# Changing a nanobody against a bacterial carbonic anhydrase

The target is a bacterial carbonic anhydrase: MSEHQCDALVVCCIDFRFQKYIRDWTDKNLTGKNYDLIGFAGSTKDLDMVLKQIEISVKLHEIKQIVLIHHEDCGAYGVESMPERHAQDLKKAKQEINTKYPEVRVYLYYLHLDGRFEQII

The starting binder is a nanobody, numbered sequentially along its chain: EVQLLESGGGLVQPGGSLRLSCAASGFTVDDIASSWVRQAPGKGPEWVSGIDINTGSTYYADSVKGRFTISRDNSKNTLYLQMNSLRAEDTAVYYCAKLVRERGRPFTKYYRGQGTLVTVSS

The predicted pose of the binder on its target:
Amino acid sequence: MSEHQCDALVVCCIDFRFQKYIRDWTDKNLTGKNYDLIGFAGSTKDLDMVLKQIEISVKLHEIKQIVLIHHEDCGAYGVESMPERHAQDLKKAKQEINTKYPEVRVYLYYLHLDGRFEQII
Amino acid sequence: EVQLLESGGGLVQPGGSLRLSCAASGFTVDDIASSWVRQAPGKGPEWVSGIDINTGSTYYADSVKGRFTISRDNSKNTLYLQMNSLRAEDTAVYYCAKLVRERGRPFTKYYRGQGTLVTVSS
Repeated sequence: MSEHQCDALVVCCIDFRFQKYIRDWTDKNLTGKNYDLIGFAGSTKDLDMVLKQIEISVKLHEIKQIVLIHHEDCGAYGVESMPERHAQDLKKAKQEINTKYPEVRVYLYYLHLDGRFEQII
Repeated sequence: EVQLLESGGGLVQPGGSLRLSCAASGFTVDDIASSWVRQAPGKGPEWVSGIDINTGSTYYADSVKGRFTISRDNSKNTLYLQMNSLRAEDTAVYYCAKLVRERGRPFTKYYRGQGTLVTVSS
């Protein structure tokens, strides 16, 4: 078994307001699991750049699942930071990831300013 | 408080056109963005188009580019969606939405109306 294996990758925005909520969420929902973390402004908004980093995590650490997190009031989205726009981009990212890595499970969340994680289906 | 009222929906044939309107009232805040969102039967909401209130820049989902035009009339506080070359897959309830900054608040608020039905069918 490679020492460079972990179960999950978490992708989120750099926004400082949400990092504790994300840490608390991973402590509860990824209990007992190792995970990689990507912080990128707008999360999956610049999908091409994020996909390059995801590839590294998949190939180097053989991750089995990816958690994509967007958040309310995202500065990288600016005036386009609406719940439906975030959900649309999350679904597009899942679709492109599953095209490349069909065995990797992808979970989507919209994180509200009050810390509530809304799962996007 | 804030109210958004959509109108202009109806039954139209494929290839036809409709113009949706959204009247906004109850605002004492700075608008940041206005948008149209739609929800087809049995599907989740889809963002369609948006406009930056300050710059006038417009944005469109790929599915509607070249066919739909978002605009607004500042004097009447009204948002429009001109829909041309309509297709069956455009059938949905269309909602207008606004992103606003309320006075004295450090964050933006999102408002969405009750919607107007557009049916594209022969």

All structures here are computer models of the two proteins together, and all binding outcomes are predictions rather than measurements.

## 1. What happens when the binder's Tyr59 changes to His and Leu99 to Phe?

Tyr59, in the binder's CDR2 loop, rests against target Glu80, while Leu99 in CDR3 meets target Val79. Predicted binding is reduced, so the starting design remains the incumbent, the best design so far.

His59 only grazes target Glu80 and Arg85, and Phe99 lies against target Ser81 instead of Val79. Either a looser fit at Glu80 or the lost hydrophobic pairing with Val79 could be responsible.

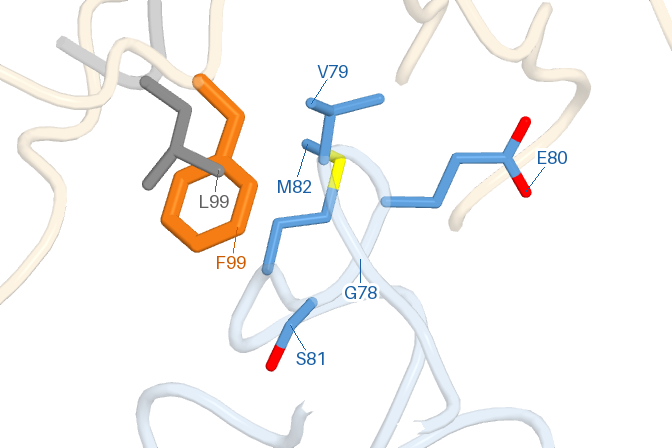
Leu99 to Phe is shown with the old side chain in gray, the new one in orange and target residues Gly78 through Met82 in blue. Only one of the repeated predictions is pictured each time, with dashes for its possible hydrogen bonds; the description keeps to bonds found in a majority of the models.

## 2. How do Ser35 to Asp, Tyr59 to Thr and Tyr110 to Phe fare together?

The binder's Ser35, in CDR1, touches target Met82, and its Tyr59 touches target Glu80. Tyr110 in CDR3 lies along target Met82, Pro83 and Glu84, hydrogen bonding to the glutamate. Predicted affinity is far lower, and the incumbent stays.

The model finds no reliable placement for this variant. Asp35 may put a charge against a greasy methionine, and Phe110 lacks the hydrogen-bonding hydroxyl, but the changes cannot be judged separately.

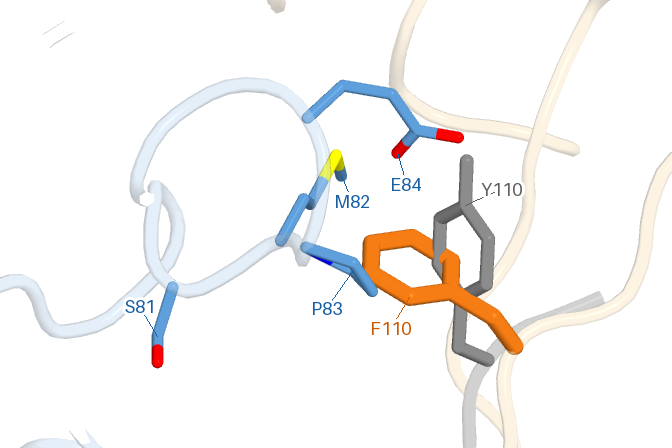
Tyr110 to Phe appears beside target Ser81 through Glu84, with the variant overlaid on the incumbent's pose.

## 3. What comes of Ser35 to Leu with Tyr59 to Met?

These changes put hydrophobic side chains where the binder meets target Met82 and Glu80, respectively. The variant underperforms in silico and is set aside.

Its binding geometry is uncertain. Leucine usually suits a methionine neighbor but may be too large here, while Met59 gives up the flat ring that lies against target Glu80.

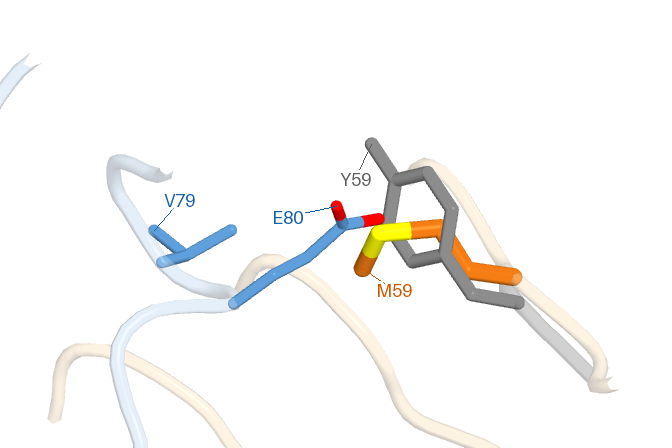
Tyr59 to Met is shown near target Val79 and Glu80.

## 4. What does Tyr110 to Asp do alone?

A short, acidic side chain replaces the binder ring that covers target Met82, Pro83 and Glu84 and hydrogen bonds to Glu84. The change is predicted to be neutral, and the incumbent keeps its tyrosine.

Asp110 makes only light contact with target Met82 and Pro83, but the binder's framework residue Asp62 gains a salt bridge to target Lys92. That gain may offset the loss, or the tyrosine may contribute less than its contacts suggest.

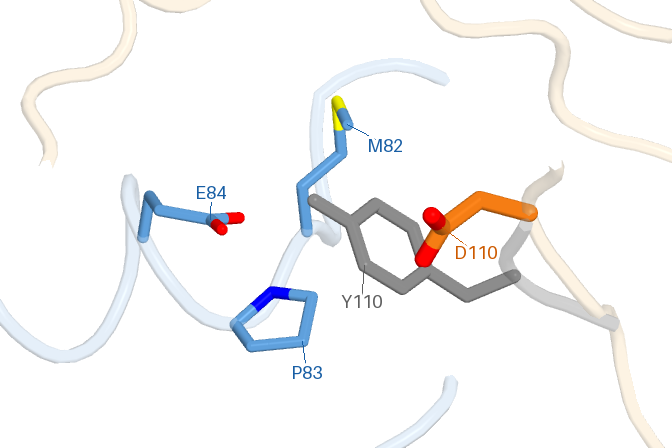
Tyr110 to Asp is shown beside target Met82, Pro83 and Glu84.

## 5. How does the binder respond to Tyr59 to Trp and Tyr110 to Arg?

The first tyrosine contacts target Glu80, and the second spans target Met82 through Glu84. Predicted binding is greatly reduced, and neither change is kept.

No dependable pose emerges. Although arginine could in principle pair with target Glu84, its length or the bulk of tryptophan may disrupt the fit.

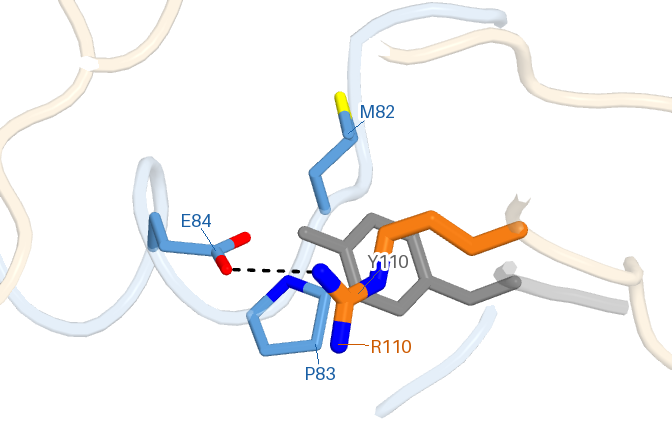
Tyr110 to Arg appears with target Met82, Pro83 and Glu84.

## 6. What follows from Ile32 to Tyr, Ala33 to Val and Leu99 to Phe?

All three original binder residues, from CDR1 and CDR3, gather around target Val79. The combination is predicted to be strongly deleterious and is dropped.

The modeled complex is too uncertain to supply contacts. Every replacement is larger, so crowding around the valine is a plausible cause.

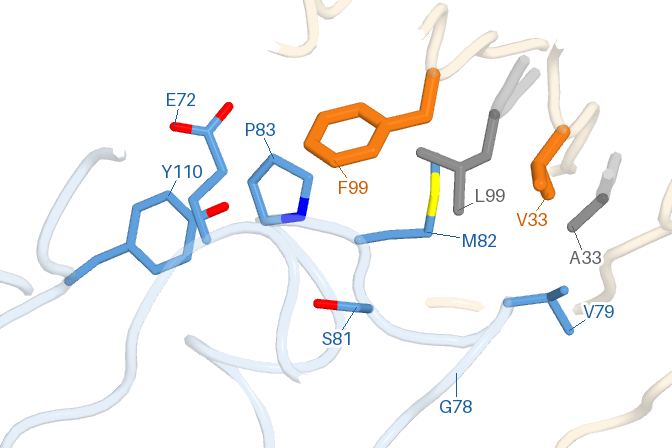
Leu99 to Phe and Ala33 to Val are shown among target residues including Gly78, Val79, Ser81 and Met82.

## 7. What is the effect of Ile53 to Leu?

Ile53 sits in the binder's CDR2 and has no lasting contact with the target. Predicted binding is essentially unchanged, and the incumbent stands.

Leu53 does not engage the target either. Exchanging similar hydrophobic residues outside the contact surface probably disturbs little.

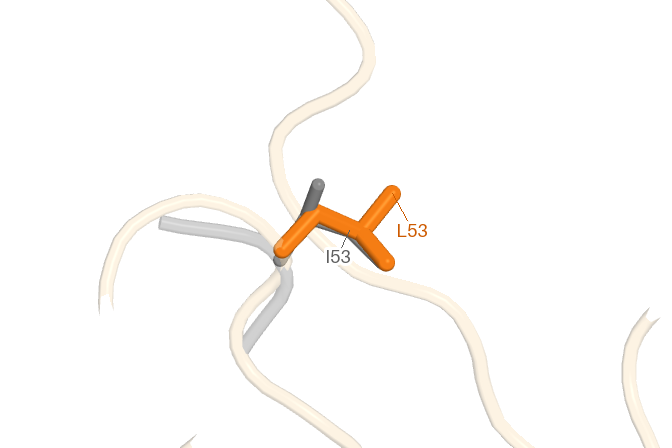
Ile53 to Leu is shown with no target residue close enough to draw.

## 8. What do Arg105 to Ser, Phe107 to Tyr and Lys109 to Gln do?

Of these CDR3 residues, only Phe107 consistently touches the target, at Leu113. Predicted affinity stays about the same, so the changes are not adopted.

None of the new residues holds a contact, and binder Ile32 loses its packing against target Val79. The Leu113 contact and these two positive charges appear dispensable, although opposing effects could cancel.

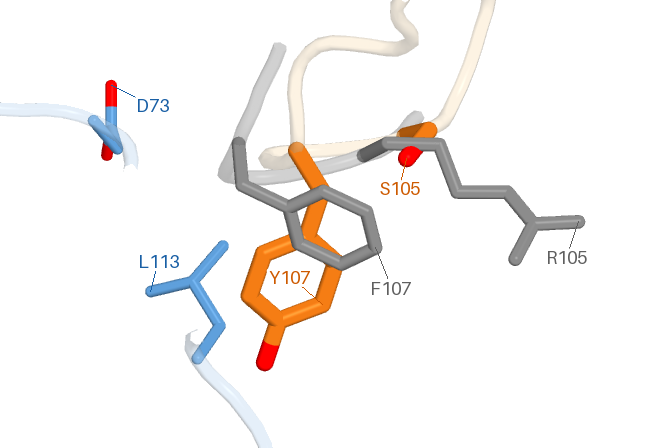
Phe107 to Tyr and Arg105 to Ser appear with target Asp73 and Leu113.

## 9. How does Ser35 to Asp fare with Leu99 to Asn?

The binder's Ser35 meets target Met82, and its Leu99 meets target Val79. This variant underperforms by a wide margin in silico, leaving the incumbent in place.

The model cannot settle on a pose. Charged and polar groups are costly to bury against hydrophobic side chains, which may count against either change.

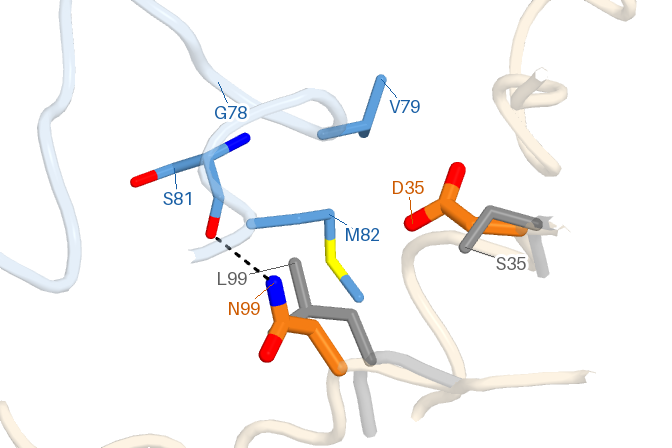
Leu99 to Asn and Ser35 to Asp are shown near target Gly78, Val79, Ser81 and Met82.

## 10. What happens with Tyr59 to Arg?

The binder's tyrosine lies against the negatively charged target Glu80. Predicted binding is about level with the incumbent's, and Tyr59 stays.

Arg59 preserves the packing and adds a salt bridge to target Glu80. The cost of stripping water from both charges may cancel their attraction, so a new salt bridge need not bring a gain.

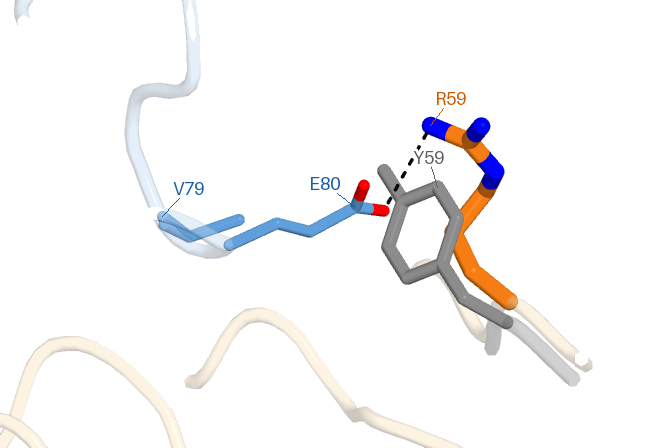
Tyr59 to Arg is shown beside target Val79 and Glu80.

## 11. What comes of Ser34 to Met and Phe107 to Gly?

Ser34 in CDR1 only brushes target Met82, while Phe107 in CDR3 leans on target Leu113. Predicted binding is improved, and the variant becomes the incumbent.

Met34 has no persistent target contact, and Gly107 just skims target Asp73 and Leu113. Binder Tyr59, however, now also rests on target Val79. A more flexible CDR3 or altered packing within the nanobody might help it seat, but neither change can take the credit alone.

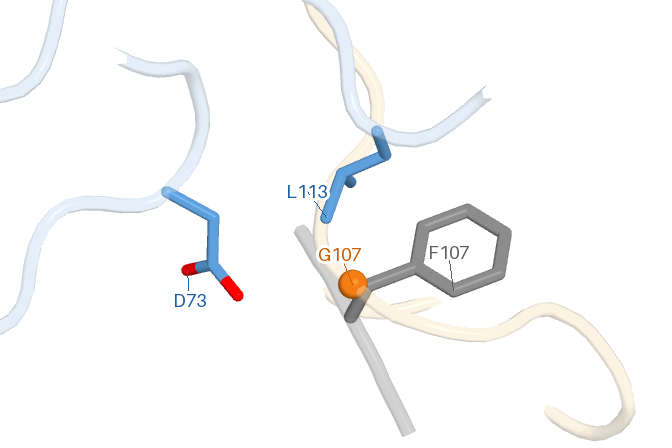
Phe107 to Gly appears with target Asp73 and Leu113.

## 12. What does Ile32 to Met do?

The binder's branched Ile32 sits against target Val79. The change is predicted to be beneficial and is carried forward.

Met32 keeps the Val79 contact, and binder Thr108 gains packing against target Asp73. An unbranched, flexible side chain may let the loops settle more comfortably while still offering the valine a hydrophobic partner.

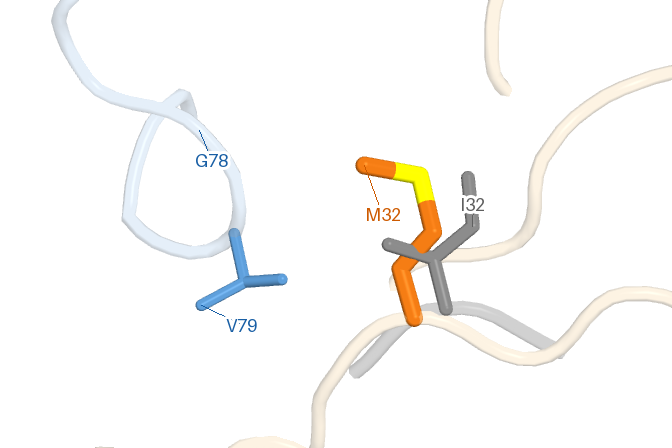
Ile32 to Met is shown near target Gly78 and Val79.

## 13. How does Tyr110 to Asp fare in the current incumbent?

Binder Tyr110 still lies across target Met82, Pro83 and Glu84, with its hydrogen bond to Glu84. Predicted affinity is higher, and Asp110 joins the incumbent.

As in variant 4, the aspartate only grazes target Met82 and Pro83. Binder Thr108 also loses its packing against target Asp73, so the contacts do not explain the gain. The earlier neutral result suggests that the effect depends on the changes since made at binder positions 32, 34 and 107.

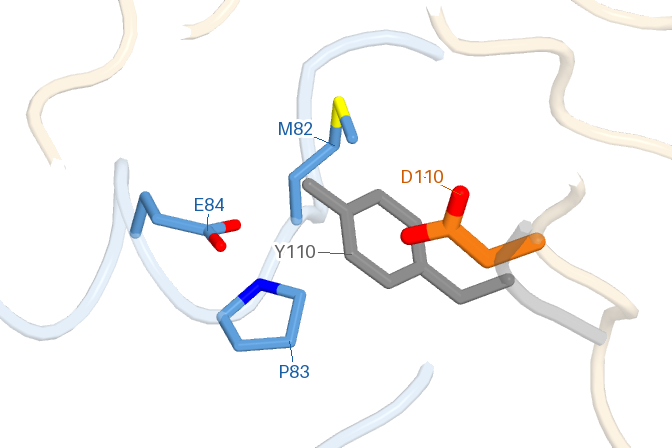
Tyr110 to Asp appears alongside target Met82, Pro83 and Glu84.

## 14. What follows from Ala33 to Gly, Ile53 to Leu and Glu102 to Arg?

Binder Ala33 contacts target Val79, whereas Ile53 in CDR2 and Glu102 in CDR3 have no regular target partner. The variant outperforms the incumbent in silico and replaces it.

Gly33 scarcely reaches target Val79, binder Met32 loosens its hold there, and neither Leu53 nor Arg102 makes a lasting contact. Nothing in these contacts accounts for the result. Since Leu53 alone is neutral in variant 7, loop flexibility or overall charge may matter more, though the background differs.

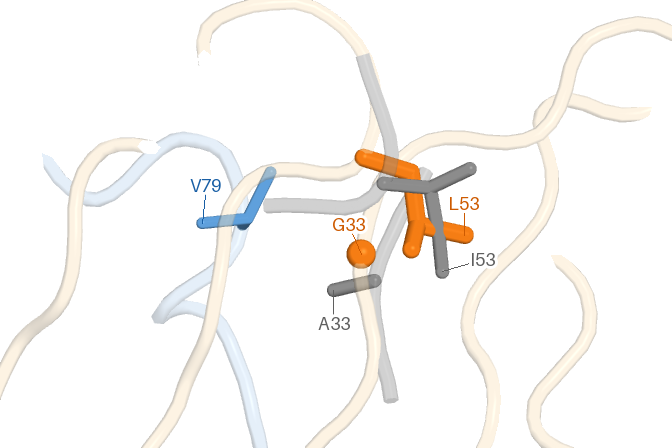
Ala33 to Gly and Ile53 to Leu are shown with target Val79.

## 15. What is the effect of Gly33 to Lys with Ser35 to Ile?

In the incumbent, Gly33 lightly touches target Val79, and Ser35 brushes target Val79 and Met82. Predicted binding is sharply reduced, so both changes are discarded.

The variant has no trustworthy pose. The small CDR1 residues may leave room that the target loop needs, so light contact does not necessarily mark a gap to fill.

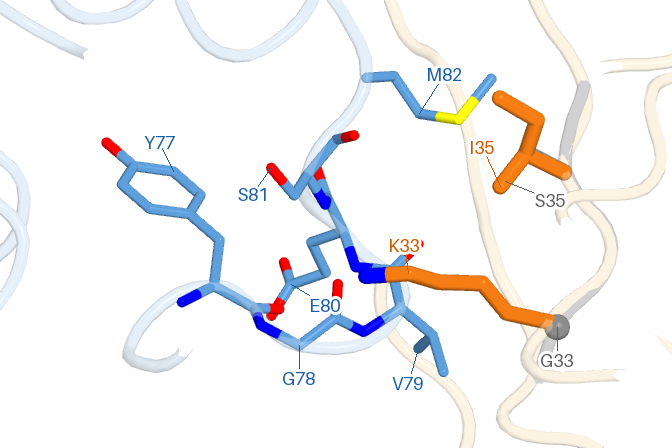
Gly33 to Lys and Ser35 to Ile appear near target Tyr77 through Met82, with the variant superimposed on the incumbent's pose.

## 16. How do Gly33 to Trp, Ile51 to Met and Arg101 to His fare?

The binder's Gly33 and its CDR2 residue Ile51 both graze target Val79, while Arg101 in CDR3 forms a salt bridge with target Asp73. Together the changes are predicted to be highly deleterious, and the incumbent is retained.

The model cannot place this binder with confidence. Tryptophan may crowd the target loop, and the shorter, mostly uncharged histidine is unlikely to preserve the salt bridge.

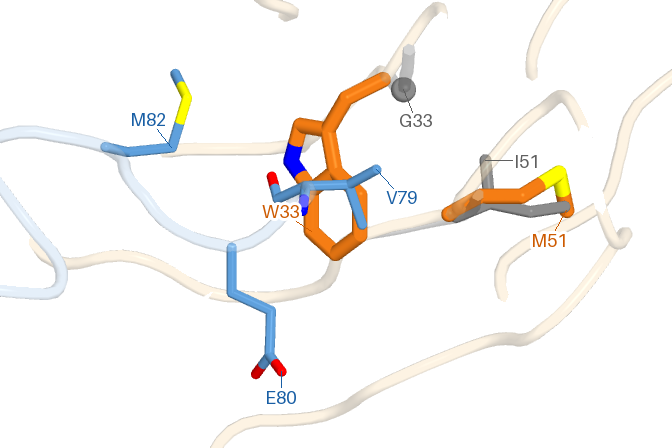
Gly33 to Trp and Ile51 to Met are shown by target Val79, Glu80 and Met82, with the variant overlaid on the incumbent's pose.

## 17. What does Ile51 to Trp do alone?

Binder Ile51 has only marginal contact with target Val79. Predicted affinity is lower, and the isoleucine stays.

Trp51 makes no sustained target contact, and binder Leu99 loses its packing against target Met82. The large ring may act indirectly, shifting the nanobody's binding surface.

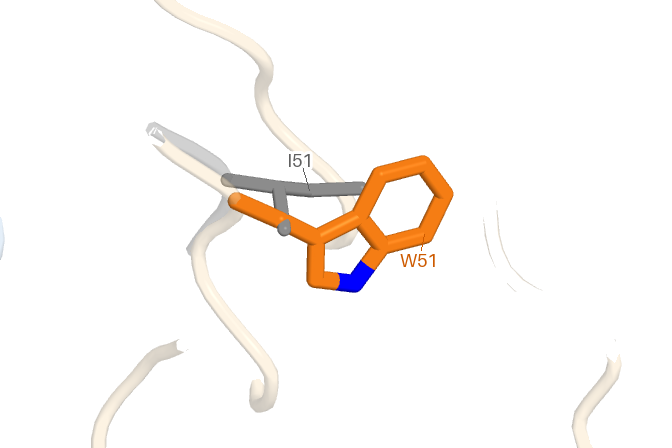
Ile51 to Trp is shown without target residues, as none is near enough to draw.

## 18. What comes of Met32 to Tyr, Asp52 to Tyr and Asp110 to Ile?

Binder Met32 skims target Gly78 and Val79, Asp52 in CDR2 rests on that valine, and binder Asp110 brushes target Met82 and Pro83. The variant underperforms severely in silico and is not kept.

Its pose is unresolved. Two added rings could crowd target Val79, echoing variant 6, although a cost from Ile110 cannot be excluded.

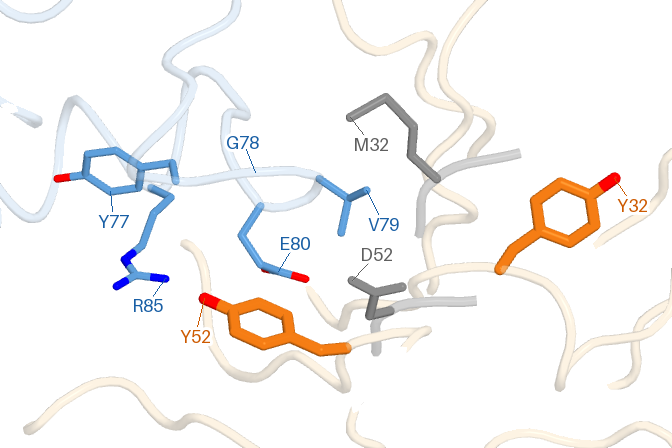
Asp52 to Tyr and Met32 to Tyr appear with target Tyr77 through Glu80 and Arg85.

## The final design

The best design overall is variant 14: EVQLLESGGGLVQPGGSLRLSCAASGFTVDDMGMSWVRQAPGKGPEWVSGIDLNTGSTYYADSVKGRFTISRDNSKNTLYLQMNSLRAEDTAVYYCAKLVRRRGRPGTKDYRGQGTLVTVSS

It carries Ile32 to Met, Ala33 to Gly, Ser34 to Met, Ile53 to Leu, Glu102 to Arg, Phe107 to Gly and Tyr110 to Asp. Its predicted binding is greatly improved over the starting design's, and its interface is modeled with confidence.

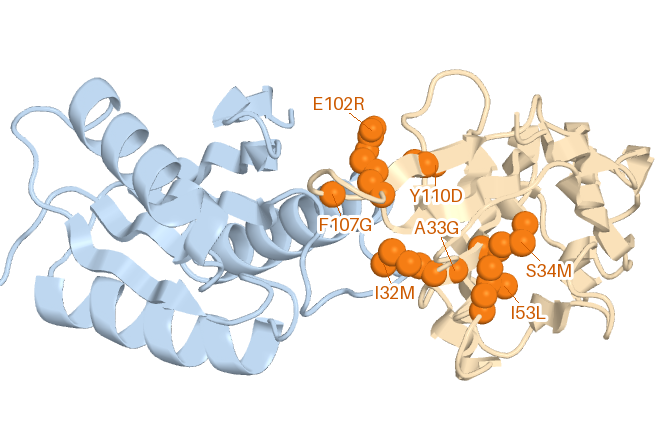
The whole final complex shows the target in pale blue and the binder in pale orange, with side chains that differ from the start as orange spheres.

## What this target wants from a binder

The predictions favor a close, largely hydrophobic fit around the target loop from Val79 to Met82. Binder Leu99 supplies an aliphatic side chain against both residues, and the compact Asp52 also meets the valine. Binder Tyr59 covers target Val79 and Glu80, and arginine serves about equally well there in the starting design.

The nanobody's framework carries much of the remaining interface. Its aromatic Trp47 lies against target Met82, Glu84 and Arg85 and makes a backbone hydrogen bond to target Gln88, while its nonpolar Val37 and Pro45 contact target Glu84. The favored design also matches charges, pairing binder Arg112 with target Glu84, binder Asp62 with target Lys92, and the CDR3 residue Arg101 with target Asp73. No variant changes these framework residues, so their importance is inferred from contacts alone.

All of those binder residues are present from the start, and the predicted gains come from changes around them. The models favor flexible methionine at 32, small residues at 33 and 35 and, in the later background, a short aspartate at 110. Met34, Gly107, Gly33, Leu53 and Arg102 enter only in combinations, so their individual worth is uncertain.

The predictions argue against bulky side chains at binder position 51 and, on the evidence of combined changes, against aromatic rings at 32 and 52, larger residues at 33 and 35, and polar or aromatic replacements for Leu99. They favor leaving room for the target loop over adding bulk around it.